# Reading a Binder, Edit by Edit: A Minibinder on a Sigma Subunit

The target is RNA polymerase subunit sigma, from Bacillales (possibly one domain of it): MEEILSENNVIDNEDRLIDELMMNYGQDILQLVYSYVNNKAIAEDVTQEIFIKCYRKLHTFNRKSKIKTWLWRIAINQCKDYLKKWYSKNVYPSDIDFTQYETKDKSVESVIIQQDEDAQLTSAVMKLPVKYREVIYLFYFEEMPINELAHVIGVNPNTVKTRLRRAKTLLKESLGGE

The starting binder is a 75-residue minibinder: MSIFERLIEKLPEPVREILKKIKERVKNNPEKLRKFIREALREVRKAIKENGIDDDDDLSNRIFLAFFYVIIENI

Modelled complex:
Amino acid sequence: MEEILSENNVIDNEDRLIDELMMNYGQDILQLVYSYVNNKAIAEDVTQEIFIKCYRKLHTFNRKSKIKTWLWRIAINQCKDYLKKWYSKNVYPSDIDFTQYETKDKSVESVIIQQDEDAQLTSAVMKLPVKYREVIYLFYFEEMPINELAHVIGVNPNTVKTRLRRAKTLLKESLGGE
Amino acid sequence: MSIFERLIEKLPEPVREILKKIKERVKNNPEKLRKFIREALREVRKAIKENGIDDDDDLSNRIFLAFFYVIIENI
């Protein structure tokens, strides 16, 4: 967490800081991105874009906040920008709002489910809308406090609490073995 | 066979054992759910790297779903 700053290295400071961020957080960012895009190749590309964007924005970093929190905010915004671009180019996929498409259980998709049960089980969490998936990931997987979570995703803390409650309900419905 | 057991059945042995362990740890100390999930996720990432396991989309999705299942059962 301590940054290496010296007058002799002011010009090189940004290069060293970005290298340090990649070494320390690269795998964590990749995991975070994967929770949004659910595709390894896309997650690697978006992760690379995140660190390129961090390098370009490093001069704007206000050192009054934690560098990790700043990085996560950039990463999350990049993930959401990627998803918005994908949706505007394509027919809306199921991960924008899974609740709108749950009524199609009796279709050809039901036959496909029988042929690839493992893929259907694996994809169940990806049916959860992104706004719910992200709060579960950040809160439970990363142990992020509610106020920091609200800051990195750009909502107020009460919205985070509401989304966590709704996400739990939707996950129980999606994964319910009861 | 429970949904959790089906989710982890096809996972590589090192990963499957971590998920079995976290399910029991959380069951025994549910107030530490968030801490145990984060620790287990780090252990899984380490196991995948150390064992040269191919971390394709199917594996990653199964792992996340198994963790979500543990979360749901304990909240």

Sigma subunits help RNA polymerase recognize promoters. The patch considered here is mostly helical. It mixes aromatic and greasy residues (Y34, L121, V125, Y140, F141, L171, L175) with acids (E117, D118, E143) and lysines (K40, K168, K172).

Every structure here is modelled, and every reported effect on binding comes from a computed interface score, not an experiment. The model cannot place the starting binder on the target with any confidence. Each round edits the incumbent, the best design so far.

## Round 1: I3→R and I75→Q

What happens when the binder swaps two isoleucines for polar residues, one in helix 1 and one in the loop at its end?

Prediction: the pair is expected to enhance affinity by a large margin, and becomes the incumbent. The old side chains have no dependable contacts to compare. In the new model, R3 forms a salt bridge with target E117 and lies against L121, while Q75 rests on K168. Opposite charges plausibly help at position 3, but the edits are not separated.

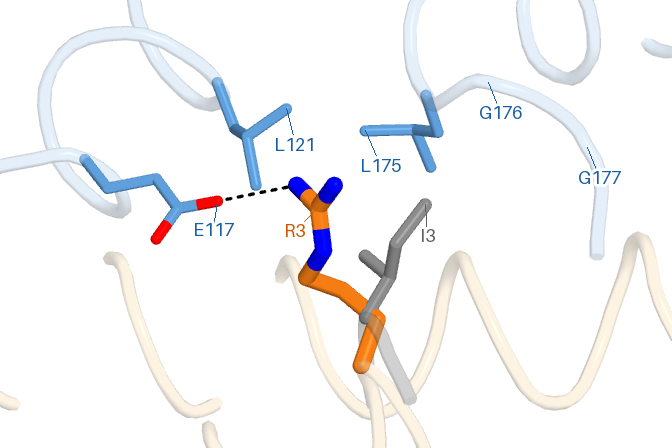
I3→R on the binder near target E117, L121 and L175, with the old side chain gray, the new one orange and the target's residues blue. Throughout, dashed lines are the polar contacts of just the one model drawn; only those that persist from model to model count as bonds in the text.

## Round 2: L33→M and K35→S

Both edits fall in binder helix 3. Does the interface tolerate them?

Prediction: this design ranks far worse, so the incumbent stays. M33 still sits against target Y140, as L33 did, and S35 grazes E143 as lightly as K35. Elsewhere, I37 loses Y140 and L65 gains L175. These modest changes don't account for so large a drop.

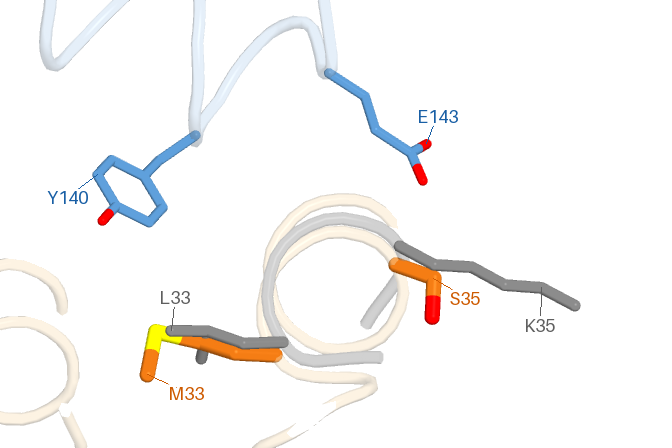
L33→M and K35→S on the binder, beside target Y140 and E143.

## Round 3: R34→K and Y69→W

One edit keeps a positive charge in helix 3; the other keeps an aromatic ring in helix 4. Is similar good enough?

Prediction: the double edit is strongly disfavored by the calculation, and is dropped. In the incumbent, R34 hydrogen-bonds to the backbone of target F139, E143 and M144 and packs against F139, Y140 and E143. Y69 bonds to the backbone of L175. The variant has no dependable pose. Lysine's smaller polar group may not replace arginine's several bonds, though Y69→W could share the blame.

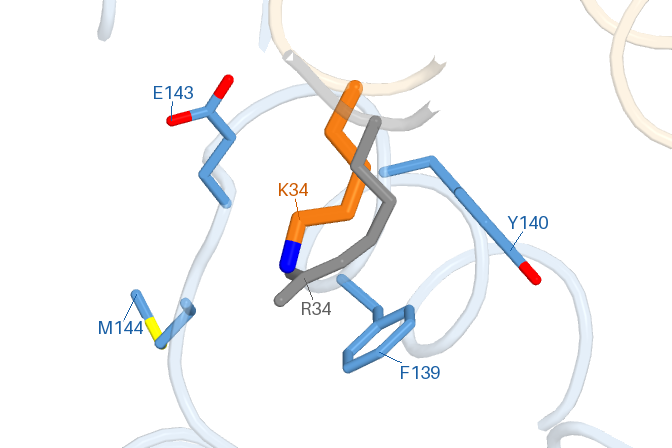
R34→K on the binder, with target F139, Y140, E143 and M144.

## Round 4: A47→L and D57→V

Helix 3 gets a larger greasy residue, and helix 4 trades an acid for one. Which way does the ranking move?

Prediction: the variant is much less likely to bind, by the model, and the incumbent holds. Residue 47 has no steady target contact either way. D57's side chain bonds to target Y34 and to the backbone of K40; V57 keeps only a bond from its own backbone to Y34, plus packing there. D55, S60 and N61 also lose polar contacts. Valine's nonpolar side chain probably cannot replace what aspartate does.

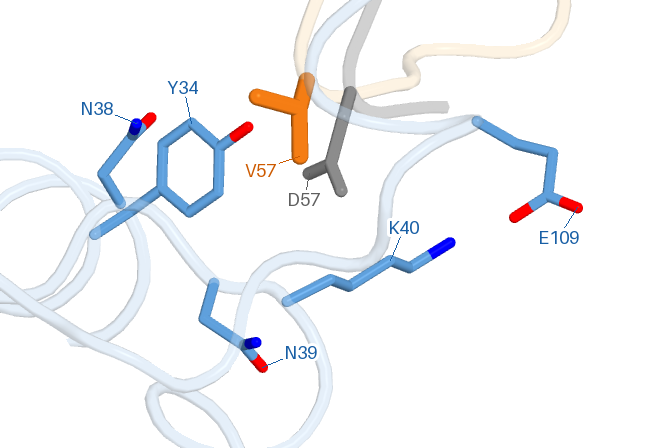
D57→V on the binder, near target Y34, N38, N39 and K40.

## Round 5: K35→E and I37→L

Helix 3 again: a charge flips, and one greasy residue replaces another. How much does that matter?

Prediction: a large loss of affinity is expected, and the edits are not kept. K35 only grazes target E143, while I37 packs against Y140 and F141. The variant can't be placed reliably. An acid near E143 would bring like charges together, a possible reason, but I37→L may contribute.

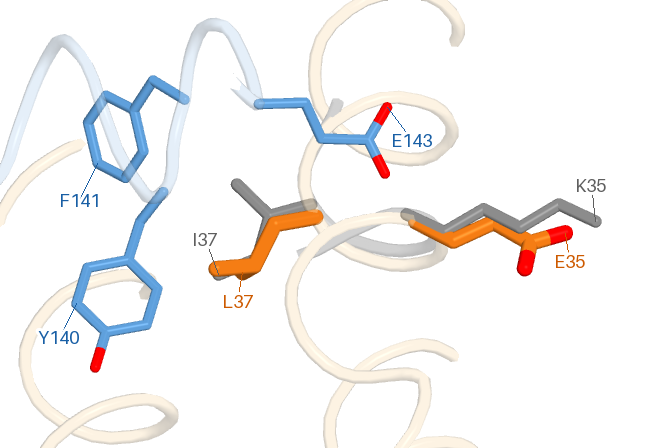
K35→E and I37→L on the binder, with target Y140, F141 and E143.

## Round 6: D57→W and Y69→R

Helix 4 takes a bulky ring at 57 and a positive charge at 69. Can either substitute?

Prediction: the pair ranks far below the incumbent, which remains. D57's bonds to target Y34 and the K40 backbone, and Y69's to the L175 backbone, have no reliable counterpart, since the model finds no trustworthy pose. Tryptophan lacks aspartate's charge and is much larger, which may be part of the problem.

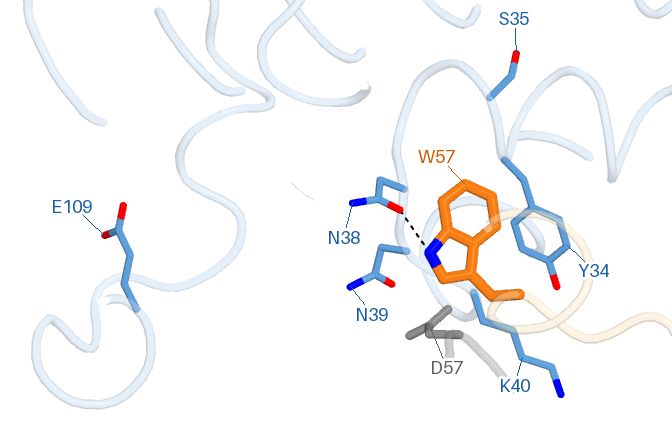
D57→W on the binder, around target Y34, N38, N39 and K40.

## Round 7: R38→W and F67→L

Would a ring in helix 3, and a smaller greasy residue in helix 4, suit the site?

Prediction: the calculation disfavors this pair heavily, and the incumbent stands. R38 forms a salt bridge with target E143, despite sitting near the like-charged K68. The variant adopts a different pose: W38 lands on A41, I42, D45, I96 and F98, and L67 leaves F141 for a faint touch on Q48. Losing the charge match at E143 may have weakened the original placement.

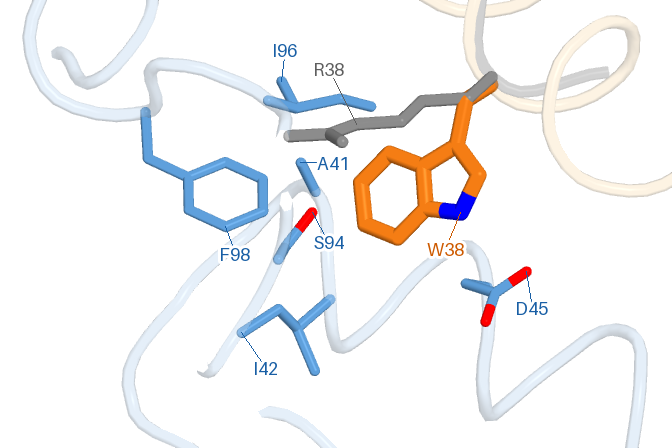
R38→W on the binder, near target A41, I42, D45, I96 and F98, with the old binder laid onto the new pose.

## Round 8: S60→M and Y69→I

Helix 4 exchanges two polar-capable side chains for greasy ones. Gain or loss?

Prediction: the new design is more likely to bind, by the model, and takes over as the incumbent. M60 keeps S60's packing on target Y34 but gives up its bond to K40. I69 loses the bond to the L175 backbone and only brushes that residue. Meanwhile R38 moves onto F141 and E142, away from K68. Methionine's larger greasy surface may suit Y34, but neither edit can claim the gain.

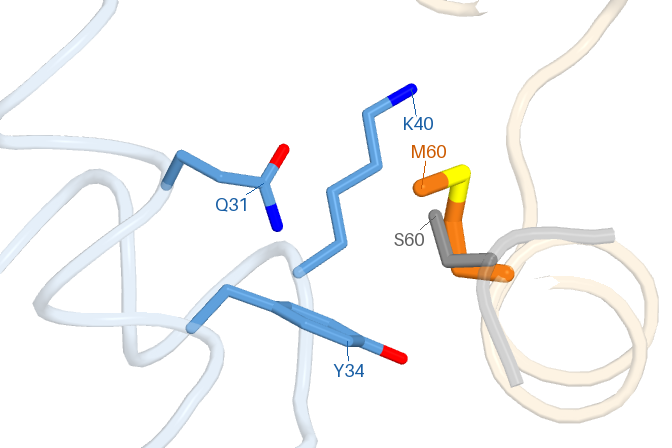
S60→M on the binder, near target Q31, Y34 and K40.

## Round 9: D57→V and F67→V

Valine returns at 57, now against the new incumbent and beside a trimmed ring at 67. Does the new background change the answer?

Prediction: binding is expected to weaken greatly, so the edits are left behind. V57 packs on target L30, Y34 and K40 but loses D57's side-chain bonds. V67 still meets F141. The pose shifts, and I37 and R38 both lose F141, while R42 gains a salt bridge with E143. Greasy contact seems a poor trade for aspartate's polarity.

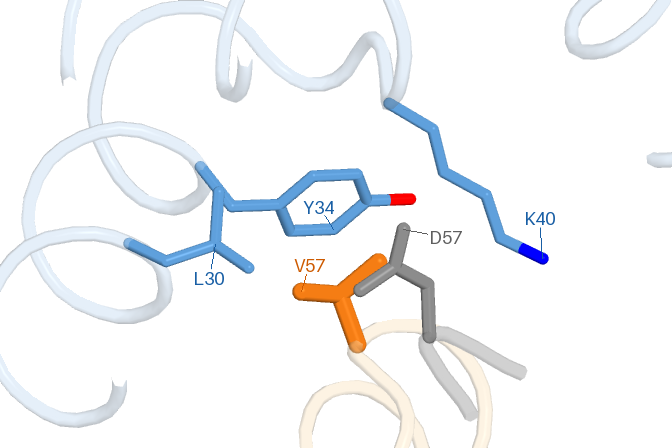
D57→V on the binder, with target L30, Y34 and K40, the old binder laid onto the new pose.

## Round 10: R45→Y and R62→A

Two arginines go, one from helix 3 and one from helix 4. Are they needed?

Prediction: the variant ranks far worse, and the incumbent is unchanged. R45 hydrogen-bonds to target Q31; R62 forms salt bridges with D116 and D118. No dependable pose survives the double edit. Alanine has no charge to offer those acids, a likely but unisolated cause.

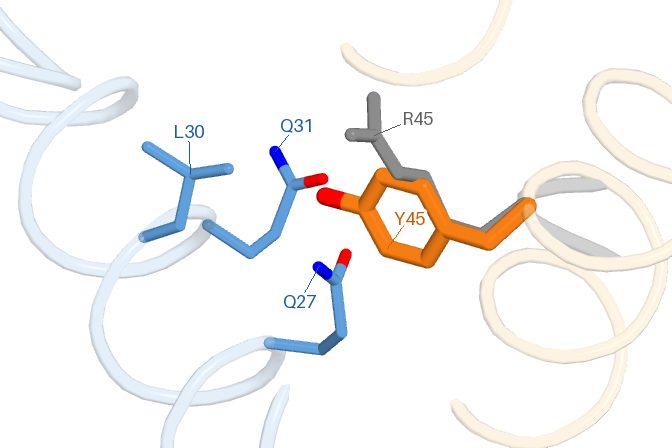
R45→Y on the binder, near target Q27, L30 and Q31, laid onto the earlier design's pose.

## Round 11: D55→L and I63→V

An acid in the loop before helix 4 becomes greasy, and a helix 4 isoleucine is trimmed. What follows?

Prediction: the change is strongly disfavored by the calculation, and is not carried forward. D55's salt bridge with target K40 disappears, leaving only a bond from L55's backbone. Residue 63 has no steady target contact before or after. Leucine cannot pair with lysine's charge, which plausibly matters here.

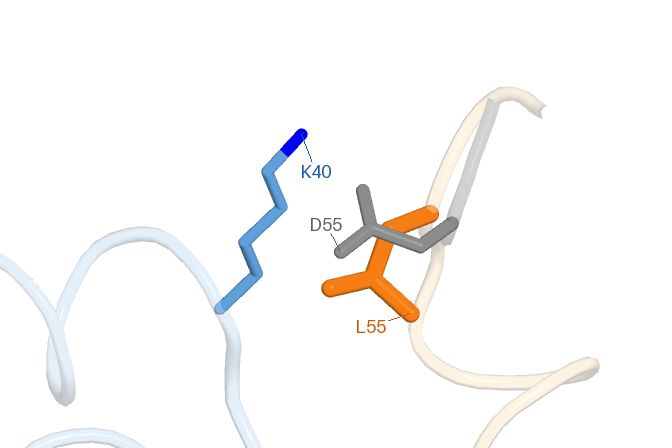
D55→L on the binder, facing target K40.

## Round 12: A47→L and I72→V

Leucine returns at 47, this time with a slightly smaller residue at 72 in helix 4. Does so mild a pair register?

Prediction: it ranks worse, though not drastically, and the incumbent stays. V72 touches the same target residues as I72: L171, K172 and L175. Residue 47 still has no steady contact. The contacts offer no explanation.

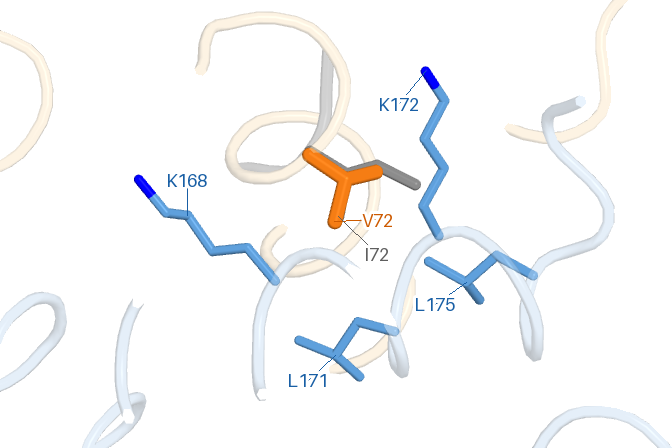
I72→V on the binder, with target K168, L171, K172 and L175.

## Round 13: D57→V and F68→V

Valine is tried at 57 once more, with a second valine replacing a helix 4 ring. Where does this land?

Prediction: affinity is expected to fall, clearly but not hugely, and the incumbent is retained. F68 reaches target V125, I136, F141, L171 and L175; V68 keeps only L171. V57 packs on L30, Q31, Y34 and K40 without D57's side-chain bonds. The pose shifts too. Valine's smaller size probably leaves the greasy pocket less filled.

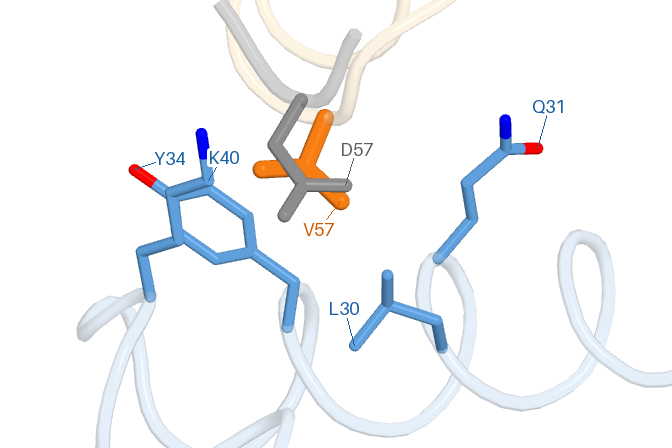
D57→V on the binder, near target L30, Q31, Y34 and K40, the old binder laid onto the new pose.

## Round 14: L41→P and D57→E

Proline enters helix 3, while 57 keeps its charge on a longer side chain. Is charge enough?

Prediction: the double edit is far less likely to bind, by the model, and is set aside. L41 packs on target Q31 and F141, and D57 bonds to Y34 and the K40 backbone; the variant has no reliable pose to compare. Proline fits poorly inside a helix, so this round says little about glutamate alone.

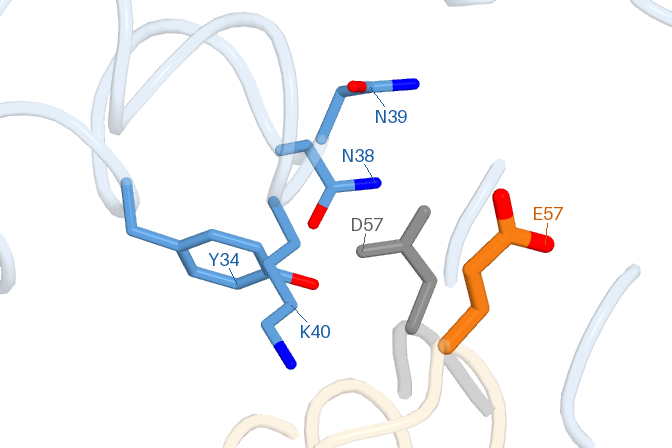
D57→E on the binder, around target Y34, N38, N39 and K40, laid onto the earlier design's pose.

## Round 15: R3→H and L7→F

Helix 1 receives two ring-bearing side chains. Do they fit?

Prediction: the pair ranks well below the incumbent, which is kept. H3 retains the bond to the L175 backbone but loses packing on target L121. F7 only skims D118 and L121, where L7 packed on D118. Histidine's weaker positive charge may suit this acidic neighborhood less, but the edits are not separated.

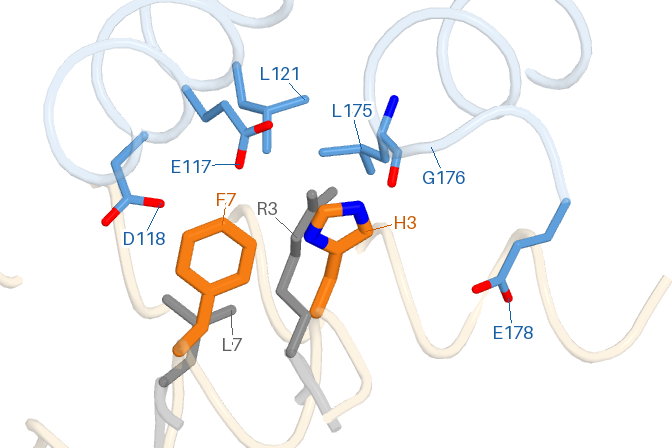
R3→H and L7→F on the binder, with target E117, D118, L121 and L175.

## Round 16: R38→E and D57→E

One edit reverses a charge in helix 3; the other lengthens an acid in helix 4. What does the score make of them?

Prediction: a large drop in affinity is expected, and the incumbent remains. E38 still packs on target F141 and E142 but loses the salt bridge with E143, where like charges now meet. E57 makes only light contact around Y34 and K40, without D57's bonds. The pose shifts, and L7 and L65 lose D118.

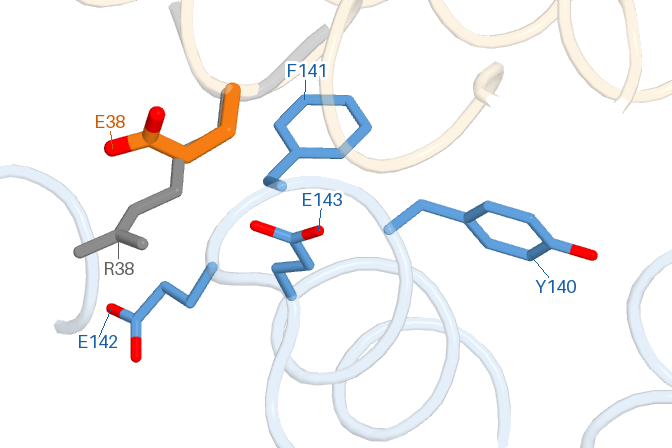
R38→E on the binder, with target Y140, F141, E142 and E143.

## The best design

The round 8 design finishes as the overall best, ranking far better than the start. It carries I3→R, S60→M, Y69→I and I75→Q: MSRFERLIEKLPEPVREILKKIKERVKNNPEKLRKFIREALREVRKAIKENGIDDDDDLMNRIFLAFFIVIIENQ

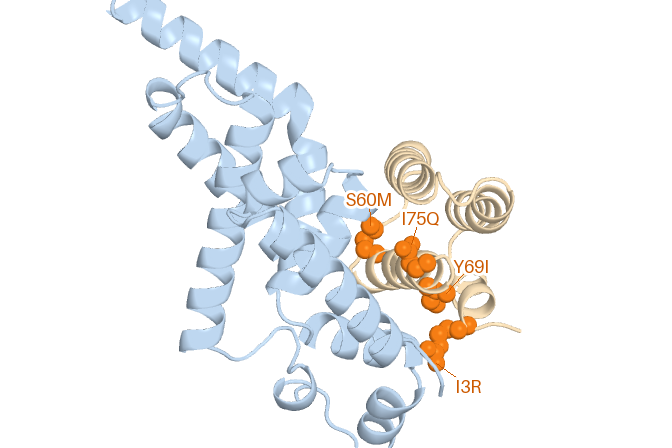
The whole final complex, with the target pale blue, the binder pale orange, and the side chains that differ from the start shown as orange spheres.

## What this target wants from a binder

The predictions favor positive charge facing the target's acids: R3, R6, K10 and R62 near D116, E117 and D118, and R38 at E143. R34, bonded to the backbone around F139 to M144, also looks valuable; even lysine fares badly there, though alongside another edit.

Near K40 and Y34, they favor acids at 55 and 57. Valine, tryptophan and glutamate at 57 all rank worse, always with a partner edit, so both charge and size seem to matter.

Greasy residues at 33, 37, 41, 64, 68, 71 and 72 cover Y140, F141 and the leucines near the target's end. Keeping F68 large looks prudent. Methionine at 60 and isoleucine at 69 are favored together, not proven separately.

Best avoided, by these predictions, are acids facing E143, greasy swaps at 55 or 57, and proline within helix 3. Even mild edits ranked worse, sometimes without a visible reason, so single-edit tests would teach the most next.